Student: The target is the bacterial cellulose synthase subunit BcsC.

Target sequence: MDSGNTNAVRGLANIYRQQSPEKAEAFIASLSASQRRSIDDIERSLQNDRLAQQAEALENQGKWAQAAALQRQRLALDPGSVWITYRLSQDLWQAGQRSQADTLMRNLAQQKPNDPEQVYAYGLYLSGHDQDRAALAHINSLPRAQWNSNIQELVNRLAKRSGAGNR

Starting minibinder sequence: PTVREQVEDLTDAELERVLRAALRRAFPGETFSESDWFDVSRLSFSDKVRLLELVVEGASRAAIIAEYRRLLARQ

Backbone model:
């Protein structure tokens, strides 16, 4: 398939996705096999979005373990995703599977040790679960030159939070 | 008091829950699917406050999504 046709298919797929997931799915179903292969990334993203919406609906019902199962399917579609891993860890925590949530985030940190997105997400996880000292220790493992504004803001907030109880 | 003042003592996770609840109340039954994944978790605290301000002010769905995309692009 030539690149001109691929660009047009990609453009239409994105337009339909912005209108509704149903329109995007119908458009993709109308494509030839080679056209679908050219936008496989968009199709995976759409599947991931639908799973995210379904997981959120389960979360709103307090069905944390079922939501976690959907987050695992999302992670299979996008292995190594920092933010899907973070969402899965939150669902596992709410489901009472805190050891699994801890292990998940620790494994992510080992897989992406110098990734500022991972450092921020794990910092959020730790500080959201009453582990401010561990969050700061983890953040400080990233060289300061690699800190983004999200990380800097989190550090400032954690420092301020500890002020009343410091040594 | 400003929105910032009302939430400044919350953790990021608590603010995230407040923001998600506000979005659900403002746009019941809707999804924010104009990106691969509309997930406010990845925003900073200040950026979550910015979106919450827009919701409290009664901003349109389109305006909130545009701001979310703008905030993401700056990361």
């Amino acid at each position: 398939m030539d690149s001109g046709n691929t660009n047009a298919v990609r453009g239409l797929a994105n337009i339909y996705r912005q209108q509704s997931p149903e329109k995007a799915e119908a458009f993709i179903a109308s494509l030839s096999a080679s056209q679908r292969r050219s936008i496989d990334d968009i199709e995976r993203s759409l599947q991931n979005d639908r799973l995210a919406q379904q997981a959120e609906a389960l979360e709103n019902q307090g069905k944390w373990a079922q939501a976690a199962a959907l987050q695992r399917q999302r992670l299979a579609l996008d292995p190594g995703s920092v933010w899907i891993t973070y969402r899965l860890s939150q669902d596992l925590w709410q489901a009472g599977q805190r050891s699994q949530a801890d292990t998940l985030m620790r494994n992510l940190a080992q897989q992406k040790p110098n990734d500022p997105e991972q450092v921020y997400a794990y910092g959020l996880y730790l500080s959201g679960h009453d582990q401010d000292r561990a969050a700061l220790a983890h953040i400080n493992s990233l060289p300061r030159a690699q800190w983004n504004s999200n990380i800097q803001e989190l550090v400032n907030r954690l420092a301020k939070r500890s002020g009343a109880g410091n040594r | 008091p400003t929105v910032r003042e009302q939430v400044e003592d919350l953790t990021d996770a608590e603010l995230e829950r407040v923001l998600r609840a506000a979005l659900r109340r403002a746009f019941p039954g809707e999804t924010f699917s104009e990106s691969d994944w509309f997930d406010v978790s990845r925003l900073s605290f200040s950026d979550k406050v910015r979106l919450l301000e827009l919701v409290v002010e009664g901003a349109s769905r389109a305006a909130i999504i545009a701001e979310y995309r703008r905030l993401l692009a700056r990361q």

All structures and binding effects here are inferred by computation, not observed in experiments. What does S33->P do in the binder?

Tutor: Predicted affinity increases. The binder's S33 lies in a loop and only grazes target Q53, whereas proline rests against target D49. Salt bridges also form from binder R24 to target E56 and from binder E34 to target R87, although binder F45 loses a backbone hydrogen bond to target E153. Proline restricts the backbone, so it may hold the loop in a useful shape. The substitution is carried forward.

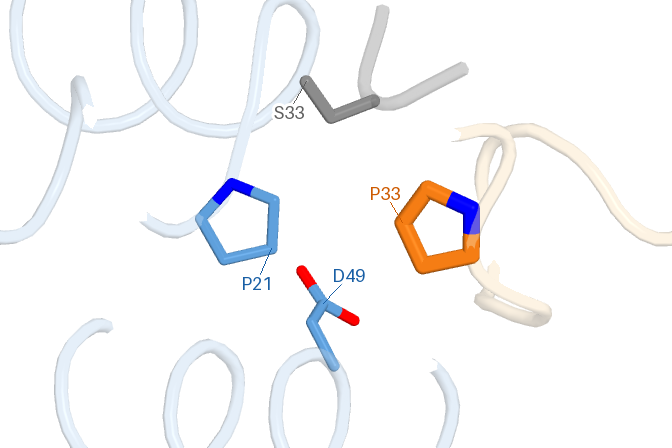
S33->P near target P21 and D49, with the old binder laid onto the new pose, the old side chain gray, the new one orange and target residues blue. Dashes in these pictures mark polar contacts in a single prediction; only those that persist from model to model count as bonds in the text.

Student: What happens with R20->N in the binder's second helix?

Tutor: This mutant is expected to be a much weaker binder. R20 lies against target R87 despite their shared positive charge, while asparagine makes no lasting contact. Binder P33 also leaves target D49, though the backbone bond from binder F45 returns. The reach of a long side chain may matter more here than relief from repulsion. R20 stays.

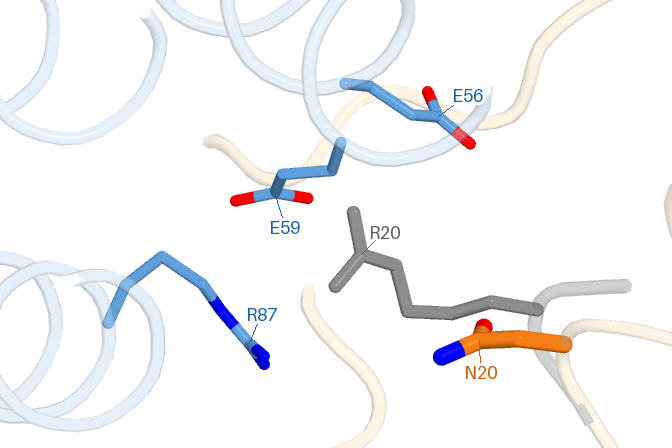
R20->N, shown with target E56, E59 and R87.

Student: And D36->W, in the same loop as the new proline?

Tutor: The predicted effect is roughly neutral. Binder D36 forms a salt bridge with target R17, and tryptophan finds no steady partner. Binder P33 and E34 lose contacts too, but binder W37 settles against target E56, which may compensate. The best design so far keeps its aspartate.

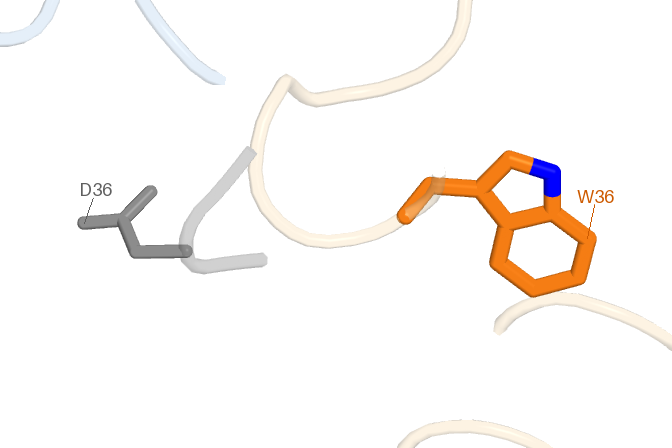
D36->W, with the old binder laid onto the new pose.

Student: How does R24->K in the second helix fare?

Tutor: It is inferior by the score, so R24 remains. The arginine makes a salt bridge with target E56 and both touches and hydrogen-bonds to target N60. Lysine merely brushes N60. Positive charge alone seems insufficient: arginine's longer reach and broad, hydrogen-bonding tip probably let it engage both partners.

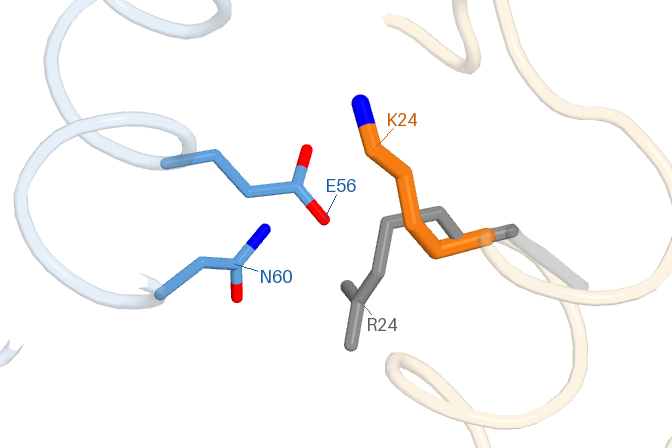
R24->K, shown with target E56 and N60.

Student: Back in the binder's loop, what about S35->I?

Tutor: The predicted effect is positive. Serine skims target R17 and D49, and isoleucine only skims target E56, so their own contacts explain little. The binder shifts, however. Its E8 gains a backbone hydrogen bond to target R157, its R20 a hydrogen bond to target N60, and its D36 a salt bridge with target R74.

In exchange, binder R24 loses its bridge to target E56, and binder T31 and P33 come away from target Q53 and D49. The branched side chain may favor a loop shape that seats better overall. The best design so far now carries S33->P and S35->I.

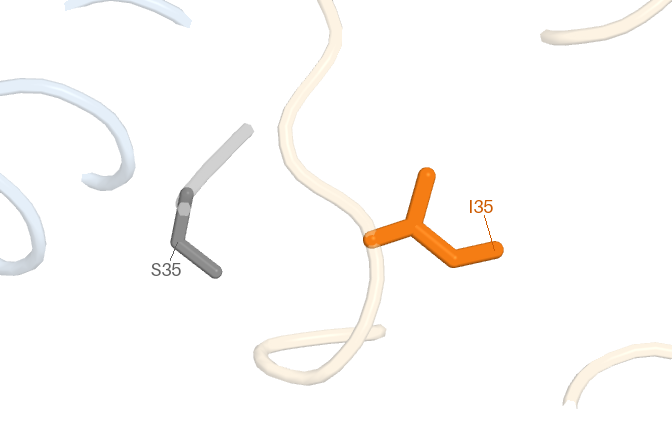
S35->I, with the old binder superimposed on the new pose.

Student: What does L10->M do, in the loop before the second helix?

Tutor: Predicted affinity is essentially unchanged, and L10 is retained. Leucine and methionine both make a backbone hydrogen bond to target R157. A bond through the main chain needs no particular side chain, which probably explains the tolerance.

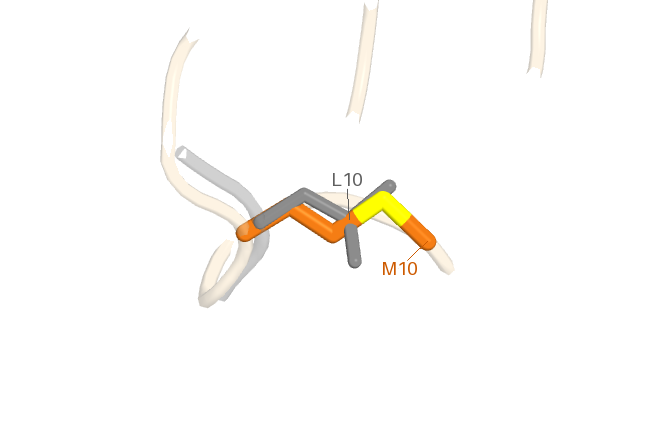
A close-up of L10->M in the binder.

Student: What if binder position 20 becomes acidic, with R20->D?

Tutor: Predicted affinity decreases. In the current pose, R20 is still near target R87, but it has a salt bridge with target E59 and a hydrogen bond to target N60. Aspartate makes neither and puts a negative charge beside target E56, where it is probably repelled. Binder D36 also loses its bridge to target R74, and binder F38 its contact with target R87. The substitution is dropped.

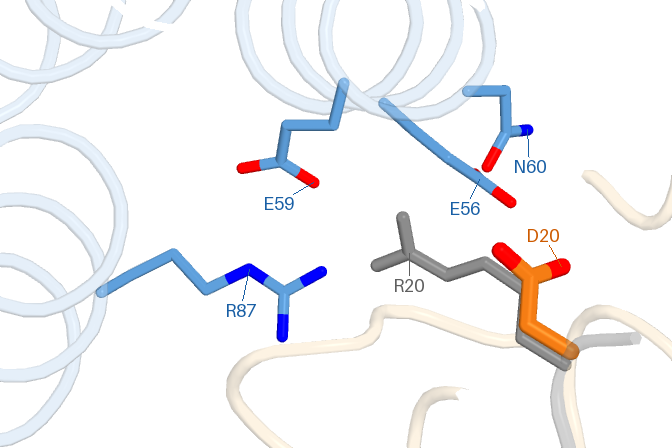
R20->D, shown with target E56, E59, N60 and R87.

Student: How does D36->Y compare with the best design so far?

Tutor: It is expected to be a weaker binder and is set aside. Binder D36 now pairs with target R74, despite the nearby negative charge of target D49. Tyrosine holds no steady contact, and the pose moves. Binder R20 loses its bonds to target E59 and N60, and binder W37 its hydrogen bond to target E56. Tryptophan was tolerated here before S35->I, so the aspartate may have become more important once it paired with R74.

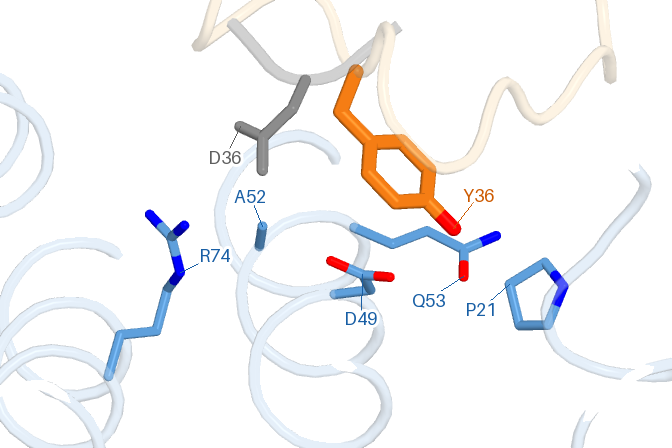
D36->Y, shown with target P21, D49, A52, Q53 and R74.

Student: What comes of reversing a charge in that loop with E34->R?

Tutor: The predicted effect is negative, so E34 stays. The glutamate has only a glancing contact with target Q19, while arginine lies against target P21. Elsewhere, binder T11 leaves target G128, and binder R20 loses its bonds to target E59 and N60. The local gain apparently fails to cover those losses.

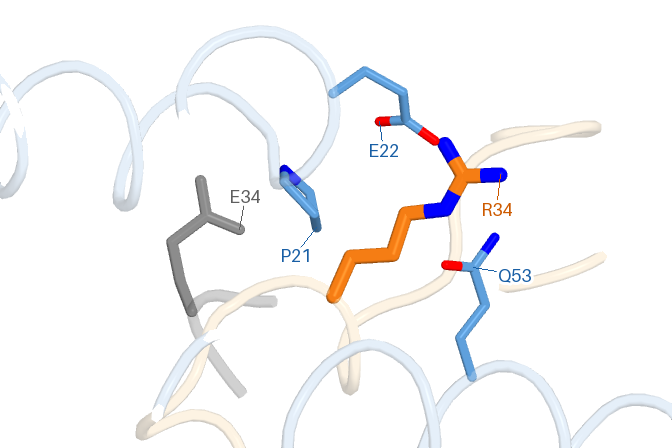
E34->R near target P21, E22 and Q53, with the old binder laid onto the new pose.

Student: And R42->W, in the binder's third helix?

Tutor: Predicted affinity decreases sharply. Both residues lean on target W83 and make a backbone hydrogen bond to target N150, but only arginine can form the salt bridge with target E117. The pose also shifts, and binder E8, E16 and R20 lose their bridges to target K160, R87 and E59, respectively. This suggests that R42, which is kept, helps position the whole binder.

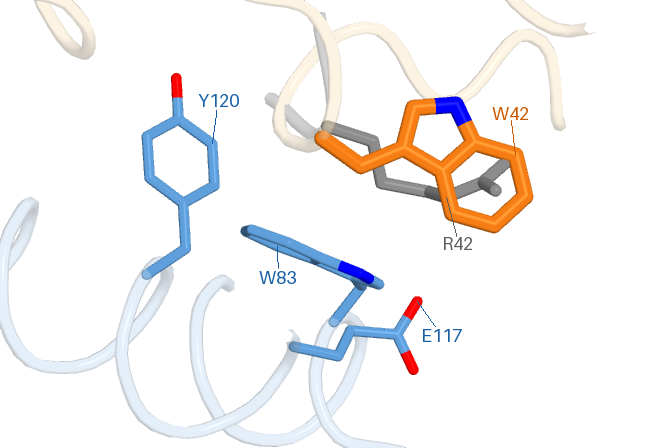
R42->W, shown with target W83, E117 and Y120.

Student: What is the result of D12->L in the second helix?

Tutor: That mutant is far inferior by the score. Binder D12 touches target L124 and forms a salt bridge with target R157, and leucine preserves only the contact with L124. Binder S44 also loses its hydrogen bond to target E153. Some contacts appear, including a bridge from binder E8 to R157, but they do not seem to replace a negative charge at position 12. D12 is retained.

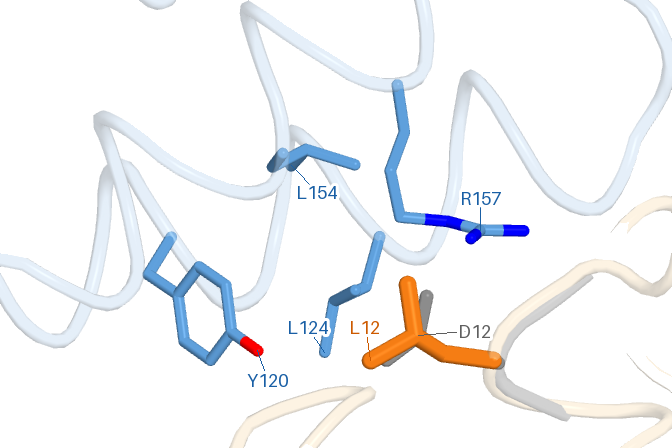
D12->L, shown with target Y120, L124, L154 and R157.

Student: What about F38->Y in the third helix?

Tutor: It is about level by the score and is not adopted. Phenylalanine sits against target W83, I84 and R87. Tyrosine keeps W83 and R87 but loses I84, which suggests that touching I84 is dispensable and that the added hydroxyl offers little.

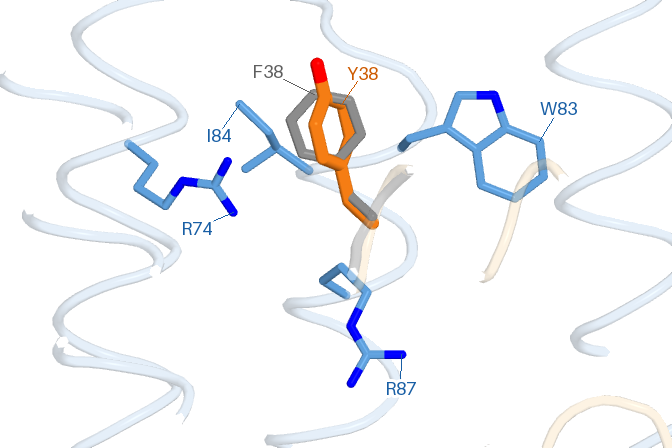
F38->Y, shown with target R74, W83, I84 and R87.

Student: How does the loop respond to D36->E?

Tutor: The predicted effect is strongly negative. Glutamate has the same charge but is one carbon longer, and it ends up near the acidic target E56 without the bridge to target R74. As with tyrosine, binder R20 and W37 lose their bonds to the target. In this pose, the site appears to need a negative charge at aspartate's particular reach, so D36 stays.

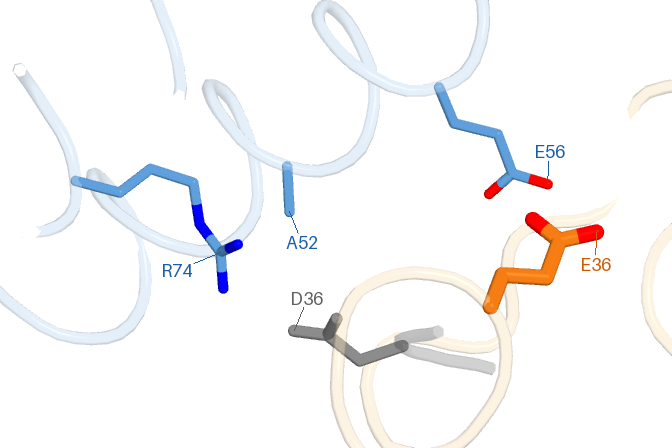
D36->E, shown with target A52, E56 and R74.

Student: What does F38->A do in the third helix?

Tutor: This mutant is expected to be a stronger binder. Alanine gives up phenylalanine's contact with target I84 but still meets target W83 and R87, and binder P33 now rests on target Q53. A smaller side chain may let the neighboring loop settle more comfortably, though the contacts do not fully explain the gain. F38->A joins S33->P and S35->I in the best design so far.

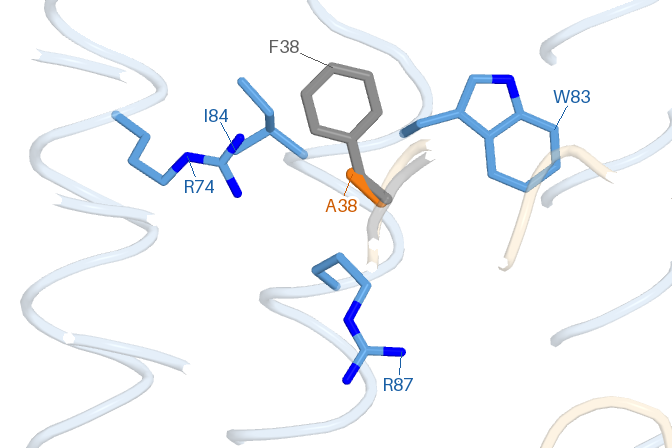
F38->A, shown with target R74, W83, I84 and R87.

Student: On that background, what happens with R20->L?

Tutor: Predicted affinity stays about the same, so R20 remains. Leucine trades arginine's bonds to target E59 and N60 for packing against target E56, and it removes the positive charge near target R87. Binder R24 regains its bridge to E56 and binder A38 reaches target I84, while binder W37 loses its hydrogen bond to E56.

Position 20 may therefore work through either arginine's reach or leucine's nonpolar surface, neither of which asparagine or aspartate offers. That is tentative, since these substitutions are made on different backgrounds.

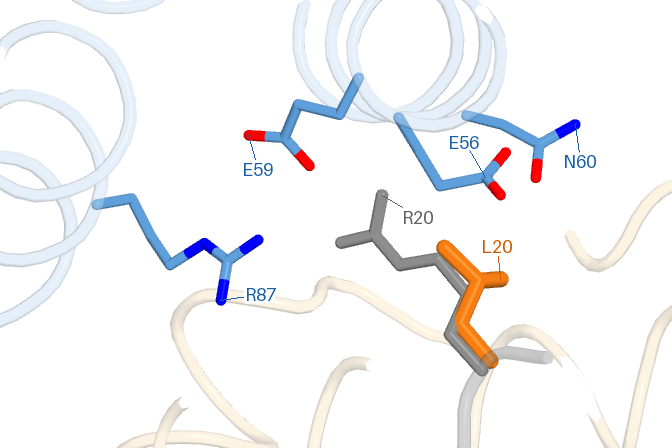
R20->L, shown with target E56, E59, N60 and R87.

Student: Which design comes out best overall?

Tutor: The one with S33->P, S35->I and F38->A. It is expected to be a much stronger binder than the start, and its interface is predicted with confidence.

Its sequence: PTVREQVEDLTDAELERVLRAALRRAFPGETFPEIDWADVSRLSFSDKVRLLELVVEGASRAAIIAEYRRLLARQ

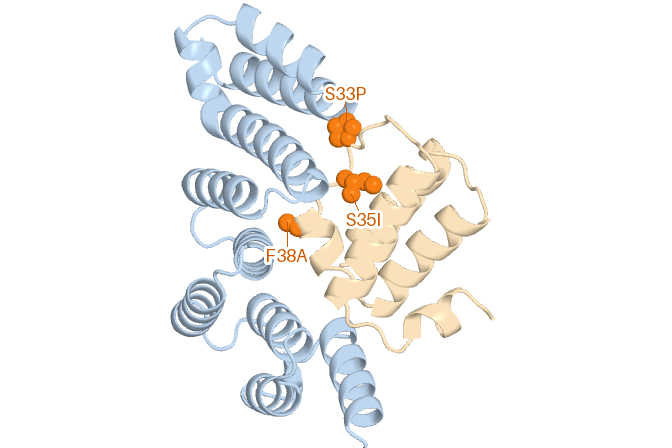
The whole final complex, with the target pale blue, the binder pale orange and the side chains that differ from the start as orange spheres.

Student: What does this target want from a binder?

Tutor: The predictions favor well-placed charges: binder D12 against target R157, binder R42 against target E117 and, in the final pose, binder D36 against target R74. They prefer arginine to lysine at binder position 24, beside target N60, and accept arginine or leucine at 20. They also favor proline at 33 and isoleucine at 35, possibly for loop shape, and a small alanine at 38 against target W83 and R87.

The modelled interface also includes binder E16 paired with target R87, binder W37 on target E56, binder S41 on target W83 and Y86, and binder S44 and S46 hydrogen-bonded to target E153, though no mutant tests these directly.

The predictions argue against trading the charges at binder positions 12 and 42 for hydrophobic side chains, placing short polar residues at 20, putting arginine at 34, or replacing the aspartate at 36 once it pairs with target R74, even with glutamate.